# Shaping an antibody Fv against a mixed hydrophobic and charged site

This site on the bacterial enzyme 2,3,4,5-tetrahydropyridine-2,6-dicarboxylate N-succinyltransferase poses a chemical problem: its helices and connecting loop place small hydrophobic side chains beside polar and charged ones. A binder must cover the former without stranding the latter away from water or hydrogen-bond partners.

Target sequence: MQQLQNVIESAFERRADITPANVDTVTREAVNQVISLLDSGALRVAEKVDGQWVTHQWLKKAVLLSFRINDNQVIDGAESRYFDKVPMKFADYDEARFQKEGFRVVPPAAVRQGAYIARNTVSDAVLCEHRRLR

Starting antibody Fv: VH: QLQLQESGPGLVKPSETLTLTCTVSGGSISDPFSMWVWIRQPPGKGLEWIGHILSFGSANYNPSLKSRVTVSVDTSKNQFSLKLNSVAATDTALYYCARAREVSPNLMIGIWGQGTLVTVSS VL: QSALTQPASVSGSPGQSITISCTGTSSNIGGPGGASWYQQHPGKAPELMIYKVSERPSGVSDRFSGSKSGNTASLTISGLQAEDEADYYCSSRDNNSNLVFGGGTKLTVL

The two are predicted to dock like this:
Amino acid sequence: MQQLQNVIESAFERRADITPANVDTVTREAVNQVISLLDSGALRVAEKVDGQWVTHQWLKKAVLLSFRINDNQVIDGAESRYFDKVPMKFADYDEARFQKEGFRVVPPAAVRQGAYIARNTVSDAVLCEHRRLR
Amino acid sequence: QLQLQESGPGLVKPSETLTLTCTVSGGSISDPFSMWVWIRQPPGKGLEWIGHILSFGSANYNPSLKSRVTVSVDTSKNQFSLKLNSVAATDTALYYCARAREVSPNLMIGIWGQGTLVTVSS
Amino acid sequence: QSALTQPASVSGSPGQSITISCTGTSSNIGGPGGASWYQQHPGKAPELMIYKVSERPSGVSDRFSGSKSGNTASLTISGLQAEDEADYYCSSRDNNSNLVFGGGTKLTVL
């Protein structure tokens, strides 16, 4: 985890020079791994620690870097198309995975990669990104 | 100064799994800007990239080997490892571990182990 | 078959210059990854001689120089010496971040 933070902090200091075309492998992979951990709920940008809300600035920096390393792409949905830098969270989900995760996603909810949805939660007509709904 | 040393069996039977370990000394495998690489060289032939891993676990593999290969890192032991499943005679080679740095997008593989010969034979 | 094509062998006399070619595609040598070159003496591990087409690491003689034109990279060794007799491998990183090597060139110093 410290290794990821070191890469993210270093890249953030030079973020003005980073583009999708020029980003180095270590930075890209570190950002992607942080986004994956946020998506799984293994990391949270804000969380309670000993009853106090803590914001992890380096995770916020990773999210901001993700916008610098990706271009918008066309994303096909069942009812519409999107043009966004961030892929949809459930693009690769099958029925078994939804059953395992234990939440509902009701059309036309748009849930971006990096959002965490707790068991027994219902996502509805909202934009969900990089943080827990409900 | 940073040094790398391969270890593992010199002889493996066909269809078995080859496991090699690279021990890093004089530096830390936890350096997130280092890429930890496996490369092999069949006797009398050229170099072939197997794969690499970053200290935080992100790995990339040669597509021709991807279905059989896993590279892992153990930061507590300052080591990284190669696992190659279902070996055949064509996997007989001198196996090198190495440390690379990216001069984006080029790779600079500046530090190599001595290599360890692995023979696949019954 | 190697992804990058090198001549199997080249030779030269002491004091001469020789050039080793490495031909790939627009997805590797011809792309931004460019080329790197490694020298391997018998029984030894490879040693980095050139990276990023033309850069020399510290300790590498300025007799070694690199260039590229289109999809072909070149390693030039000037002032050829007996210790330059070795195998030479080019390498490139392709547009999928895969590392590829040439088949190697045996340099003989006559």
């Amino acid at each position: 985890m410290q290794q990821l933070q070191n890469v993210i902090e270093s890249a953030f200091e030079r973020r003005a020079d980073i583009t999708p075309a020029n980003v180095d492998t270590v930075t890209r992979e570190a950002v992607n791994q942080v986004i994956s951990l946020l998506d799984s709920g293994a990391l949270r940008v804000a969380e309670k620690v000993d009853g106090q809300w803590v914001t992890h600035q380096w995770l916020k920096k990773a999210v901001l870097l993700s916008f610098r390393i990706n271009d918008n792409q066309v994303i096909d949905g069942a009812e519409s198309r999107y043009f966004d830098k961030v892929p949809m969270k459930f693009a690769d989900y099958d029925e078994a995975r939804f059953q395992k995760e234990g939440f509902r996603v009701v059309p036309p909810a748009a849930v971006r990669q990096g959002a965490y949805i707790a068991r027994n939660t219902v996502s509805d007509a909202v934009l969900c990104e990089h943080r827990r709904l409900r | 100064q940073l040094q790398l040393q391969e270890s593992g069996p010199g002889l493996v039977k066909p269809s078995e799994t080859l496991t090699l370990t690279c021990t890093v000394s004089g530096g830390s495998i936890s350096d997130p800007f280092s890429m930890w690489v496996w490369i092999r060289q069949p006797p009398g032939k050229g170099l072939e990239w197997i794969g690499h891993i970053l200290s935080f676990g992100s790995a990339n593999y040669n597509p021709s080997l991807k279905s059989r290969v896993t590279v892992s890192v153990d930061t507590s032991k300052n080591q990284f490892s190669l696992k190659l499943n279902s070996v055949a005679a064509t996997d007989t080679a001198l196996y090198y571990c190495a440390r690379a740095r990216e001069v984006s997008p080029n790779l600079m593989i500046g530090i190599w182990g001595q290599g360890t010969l692995v023979t696949v034979s019954s | 078959q190697s992804a990058l094509t090198q001549p199997a062998s080249v030779s030269g006399s002491p004091g001469q210059s020789i050039t080793i070619s490495c031909t790939g595609t627009s997805s590797n040598i011809g792309g931004p990854g460019g080329a790197s070159w490694y020298q391997q003496h018998p029984g030894k591990a490879p040693e980095l001689m050139i990276y990023k087409v033309s850069e020399r690491p510290s300790g590498v003689s300025d007799r070694f120089s690199g260039s590229k034109s289109g999809n072909t990279a070149s390693l030039t060794i000037s002032g050829l010496q007996a210790e330059d007799e070795a195998d030479y491998y080019c390498s490139s990183r392709d547009n999928n971040s895969n590392l590829v090597f040439g088949g190697g060139t045996k340099l003989t110093v006559l």

Numbering is sequential along each chain, with no antibody scheme applied. All structures and binding effects here are computed rather than measured. Each candidate modifies the working design, the best variant so far.

## Candidate 1

Problem: Heavy-chain Pro32 rests against target Gln3 and Val7. Heavy-chain Phe56 lies against target Leu4, Glu29 and Ala30, with a backbone hydrogen bond to Gln33. Would P32H with F56W be expected to raise or lower binding?

Solution: Lower it, most likely. No reliable pose emerges. Either larger ring might crowd the target, but their effects cannot be separated.

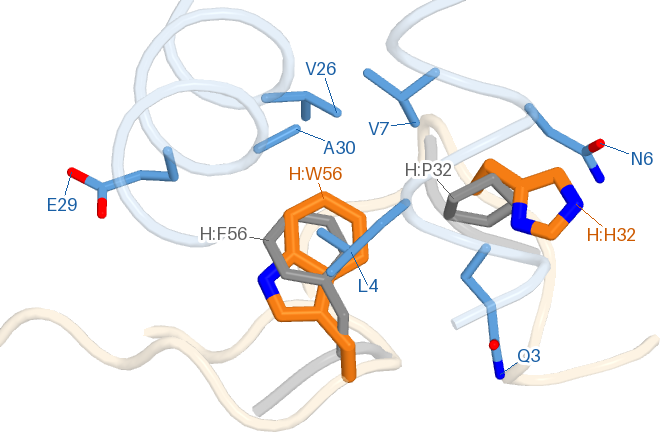
Heavy-chain P32H and F56W near target Gln3, Leu4, Val7 and Glu29, with old side chains gray, new ones orange and target residues blue. The close-ups each come from a single predicted structure, whose polar contacts are dashed; some don't hold up in repeat predictions, and the text doesn't count them.

## Candidate 2

Problem: Heavy-chain Pro105, in CDR-H3, has no consistent target contact. Is it correct to say that P105L outperforms the working design in predicted binding?

Solution: Yes, and the substitution is kept. The leucine meets Asn22 in the target's loop, so its longer reach may add contact surface.

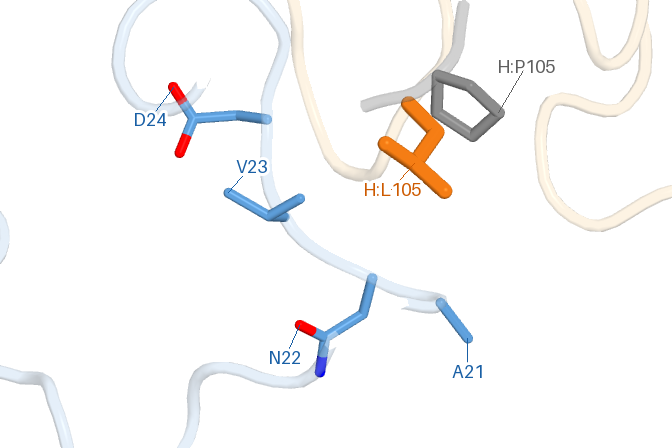
Heavy-chain P105L beside target Ala21, Asn22, Val23 and Asp24.

## Candidate 3

Problem: Heavy-chain Pro32, in CDR-H1, contacts target Gln3 and Val7. Is predicted binding worse or better with P32F?

Solution: Far worse, and the binder cannot be placed with confidence. Together with the histidine variant, this suggests that the position needs proline's compactness or its constraint on the loop.

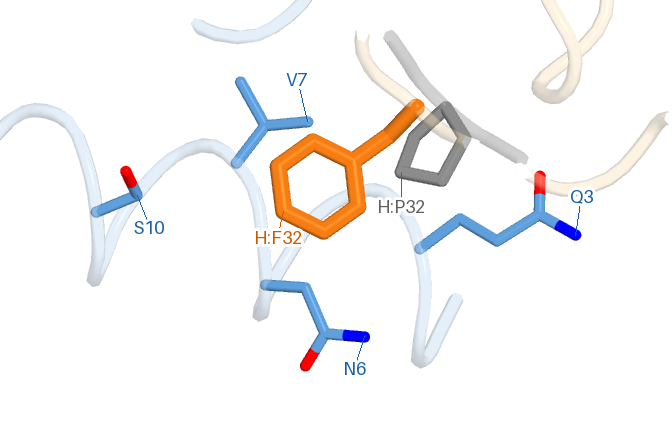
Heavy-chain P32F beside target Gln3, Asn6, Val7 and Ser10.

## Candidate 4

Problem: Heavy-chain Phe56, in CDR-H2, covers target Leu4, Glu29 and Ala30. Would F56I be expected to raise or lower binding?

Solution: Lower it, most likely. Isoleucine keeps these partners and the backbone bond to target Gln33, while heavy-chain Met35 gains contact with target Thr25. The contacts do not explain the decline; phenylalanine's flat ring may simply fit better.

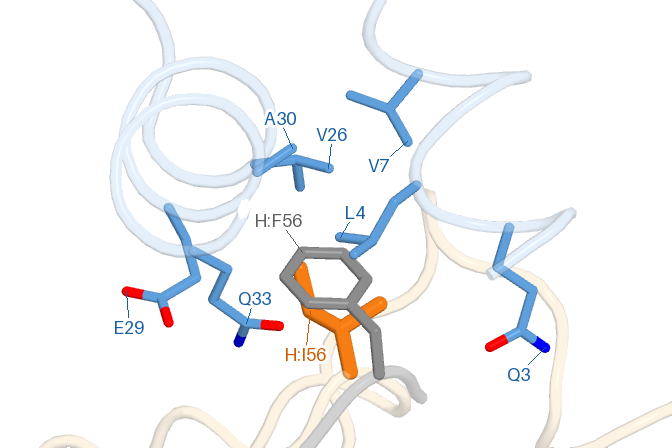
Heavy-chain F56I among target Leu4, Glu29, Ala30 and Gln33.

## Candidate 5

Problem: Heavy-chain Ser58, in CDR-H2, touches and hydrogen-bonds to target Glu29. Does S58M outperform the working design in modelled binding?

Solution: No, it underperforms. Methionine still touches the glutamate but loses the hydrogen bond. That loss probably outweighs the new contacts that heavy-chain Ser30, Met35 and Phe56 make with target Gln3, Thr25 and Val26, respectively.

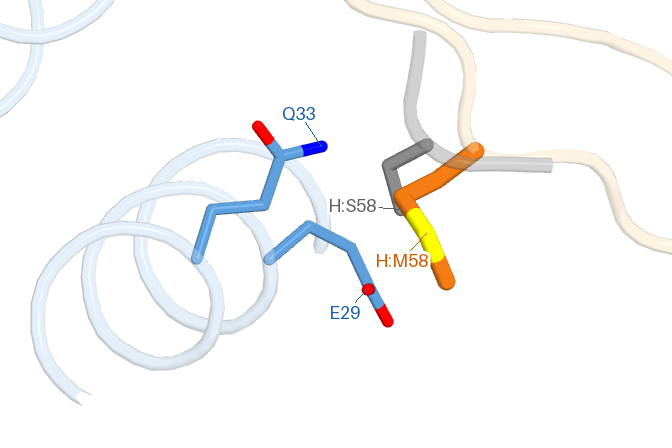
Heavy-chain S58M near target Glu29 and Gln33.

## Candidate 6

Problem: Heavy-chain Ser55 hydrogen-bonds to target Gln3. Heavy-chain Glu102 sits against the target's similarly charged Asp24 and hydrogen-bonds to the backbone and side chain of target Thr25. Is predicted binding worse or better with S55L and E102Y?

Solution: Much worse, with no dependable pose. Disrupting those hydrogen bonds may cost more than relieving the repulsion returns, though neither substitution is tested alone.

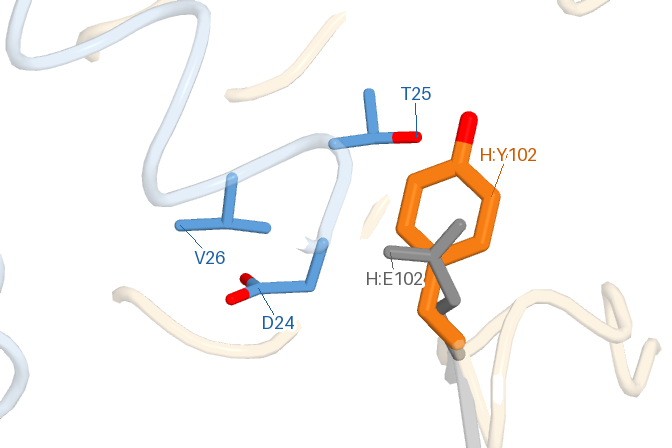
Heavy-chain E102Y laid onto the earlier design's pose, near target Asp24, Thr25 and Val26.

## Candidate 7

Problem: Heavy-chain Phe56 contacts target Leu4, Glu29 and Ala30, and heavy-chain Leu105 meets target Asn22. Would F56R with L105E be expected to raise or lower binding?

Solution: Lower it sharply, most likely. The new contacts are uncertain. Arginine could bring charge into a largely hydrophobic spot, and glutamate could repel target Asp24.

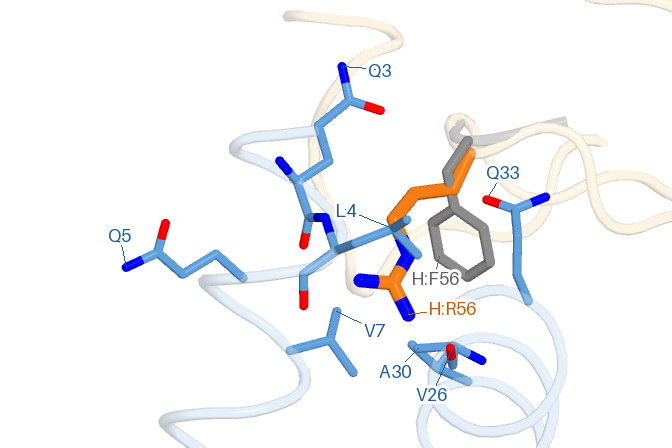
Heavy-chain F56R overlaid on the earlier design's pose, near target Leu4, Val7, Val26 and Ala30.

## Candidate 8

Problem: Heavy-chain Met35, in CDR-H1, only grazes target Thr25. Is it correct to say that M35T improves computed binding?

Solution: No, it underperforms. Threonine makes no lasting target contact and is probably too short to reach. Heavy-chain Leu105 and light-chain Arg93 gain packing against target Asp24 and Thr25, respectively, without making up the difference.

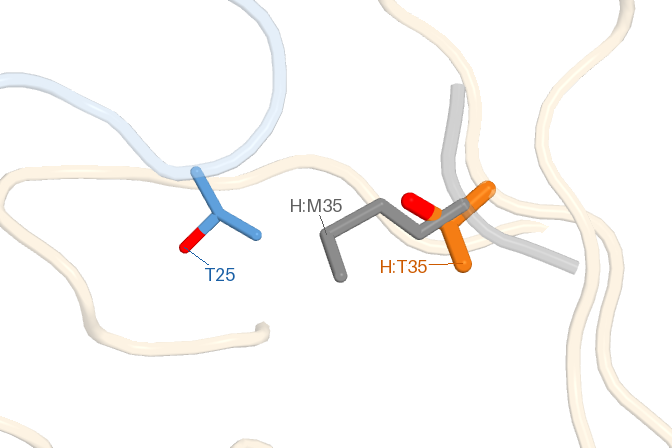
Heavy-chain M35T with target Thr25.

## Candidate 9

Problem: Heavy-chain Glu102 lies against target Asp24 and hydrogen-bonds to target Thr25, which light-chain Ser97 just brushes. Is predicted binding worse or better with heavy-chain E102L and light-chain S97D?

Solution: Far worse, and no trustworthy pose results. Leucine cannot reproduce glutamate's hydrogen bonds, while aspartate adds negative charge near an acidic stretch of the target. Either could contribute.

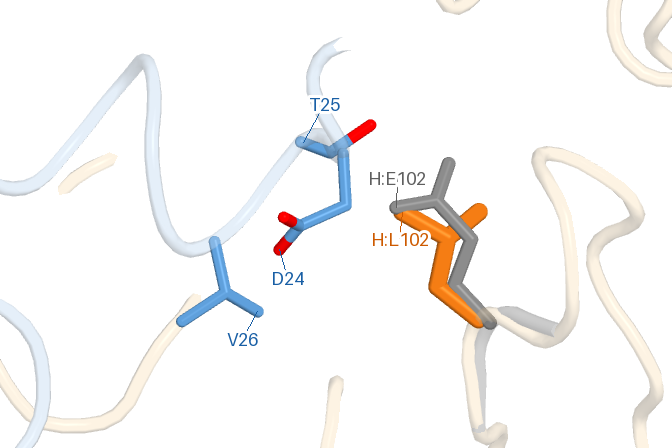
Heavy-chain E102L placed on the earlier design's pose, beside target Asp24, Thr25 and Val26.

## Candidate 10

Problem: Heavy-chain Phe33 covers target Val7 and Val26, and heavy-chain Glu102 engages target Asp24 and Thr25. Would F33K with E102S be expected to raise or lower binding?

Solution: Lower it greatly, most likely. The binder's placement is unresolved. Lysine is plausibly a poor partner for the valines, and serine may be too short to preserve glutamate's bonds.

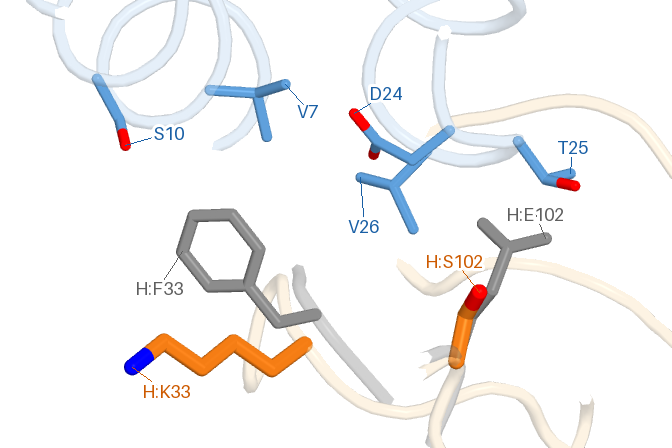
Heavy-chain F33K and E102S laid onto the earlier design's pose, near target Val7, Asp24, Thr25 and Val26.

## Candidate 11

Problem: In CDR-L3, light-chain Asn95 has no consistent target contact, and light-chain Ser97 skims target Thr25. Does N95S with S97R outperform the working design in predicted binding?

Solution: Yes, and both substitutions carry forward. The arginine hydrogen-bonds to target Thr25 and the backbone of target Val23, and lies against target Arg28 despite their shared charge. The new serine makes no stable contact, so arginine's reach is the likelier explanation, although no candidate isolates it.

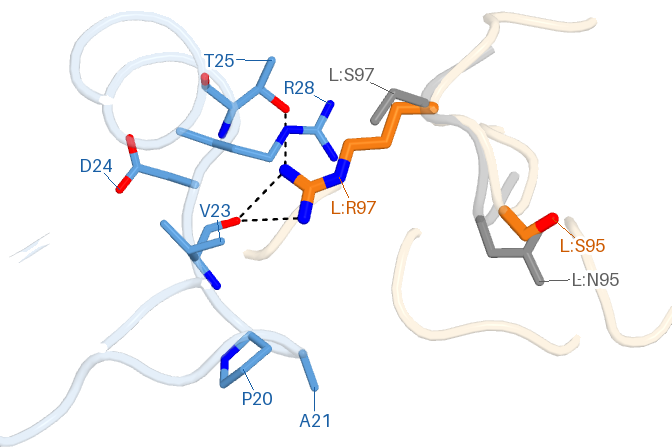
Light-chain N95S and S97R with target Val23, Asp24, Thr25 and Arg28.

## Candidate 12

Problem: Heavy-chain Phe33 contacts target Val7 and Val26, and heavy-chain Met35 now rests on target Thr25. Is modelled binding worse or better with F33Y and M35F?

Solution: Better, and both join the working design. Tyrosine retains the valine contacts, while the new phenylalanine spans target Thr25 and Val26. Broader aromatic coverage may explain the pair's gain, even though heavy-chain Pro32 loses touch with target Gln3.

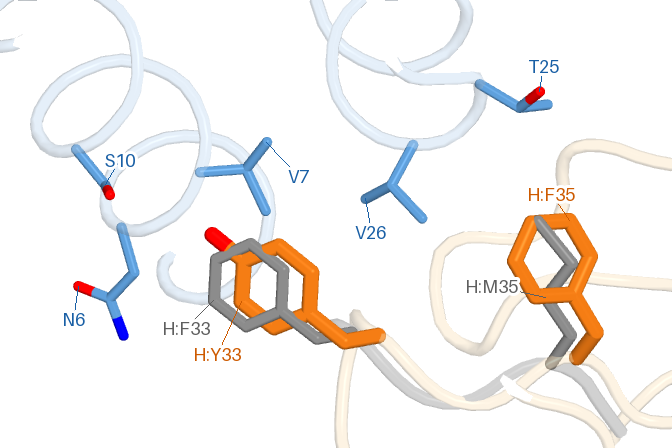
Heavy-chain F33Y and M35F near target Val7, Thr25 and Val26.

## Candidate 13

Problem: Heavy-chain Tyr33 covers target Val7 and Val26, and heavy-chain Leu54 contacts target Val26 and Glu29. Would Y33R with L54M be expected to raise or lower binding?

Solution: Lower it steeply, most likely. No convincing pose is available. Charge beside the valines is a plausible cause, but the more flexible methionine could also matter.

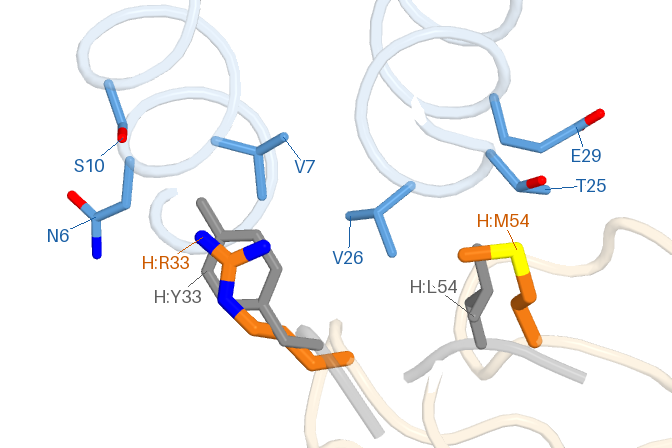
Heavy-chain Y33R and L54M overlaid on the earlier design's pose, near target Val7, Val26 and Glu29.

## Candidate 14

Problem: Heavy-chain Tyr33 bridges target Val7 and Val26. Is it correct to say that Y33K alone outperforms the working design in predicted binding?

Solution: No, it underperforms. Lysine only grazes target Val26, and both it and heavy-chain Pro32 lack contact with target Val7. The ring probably helps seat this part of CDR-H1 against the valines.

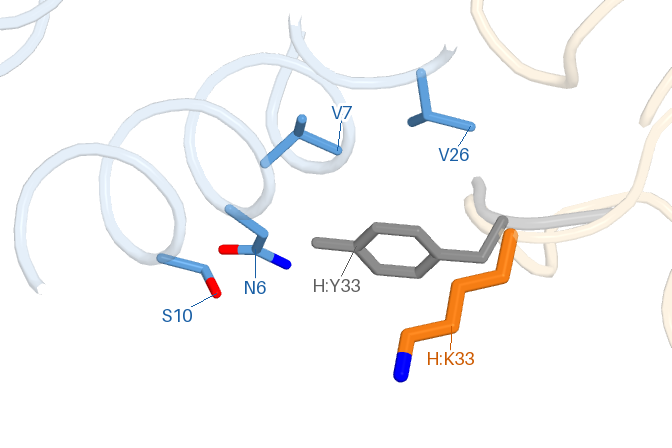
Heavy-chain Y33K beside target Asn6, Val7, Ser10 and Val26.

## What this target wants from a binder

Candidate 12 is the best overall, combining heavy-chain F33Y, M35F and P105L with light-chain N95S and S97R. Its predicted binding is far better than the starting design's, and its interface is modelled with moderate confidence.

Final sequence: VH: QLQLQESGPGLVKPSETLTLTCTVSGGSISDPYSFWVWIRQPPGKGLEWIGHILSFGSANYNPSLKSRVTVSVDTSKNQFSLKLNSVAATDTALYYCARAREVSLNLMIGIWGQGTLVTVSS VL: QSALTQPASVSGSPGQSITISCTGTSSNIGGPGGASWYQQHPGKAPELMIYKVSERPSGVSDRFSGSKSGNTASLTISGLQAEDEADYYCSSRDSNRNLVFGGGTKLTVL

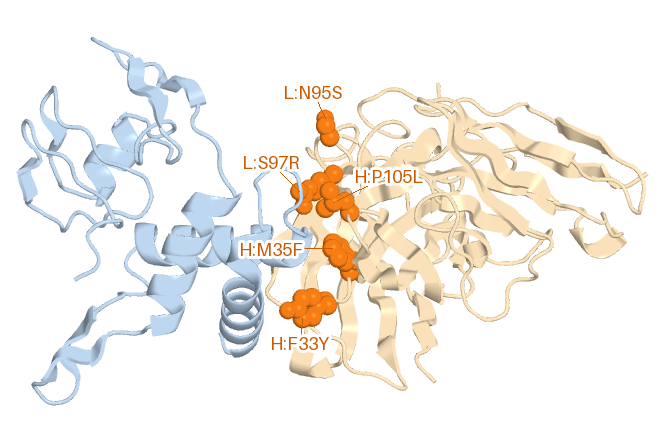
The whole final complex, with the target pale blue, the binder pale orange and side chains that differ from the start shown as orange spheres.

The predictions favor hydrophobic cover over target Leu4, Val7, Val26 and Ala30. The heavy chain supplies it through compact Pro32, aromatic rings at positions 33 and 35, Leu54 and Phe56. Leucine is also favored over proline at heavy-chain position 105, although its contact with target Asn22 does not persist in the final model.

Around this patch, the favored design offers hydrogen-bond partners: heavy-chain Ser55 for target Gln3, heavy-chain Ser58 for target Glu29, and heavy-chain Glu102 with light-chain Arg93 and Arg97 for target Thr25. A nearby like charge appears tolerable when the side chain also makes such bonds.

On the heavy chain, the predictions argue against bulky rings at position 32, positive charge at 33, a short side chain at 35, replacing Phe56, and trading the hydroxyl of Ser58 for hydrophobic bulk. They also favor keeping heavy-chain Glu102, though that evidence comes only from paired substitutions.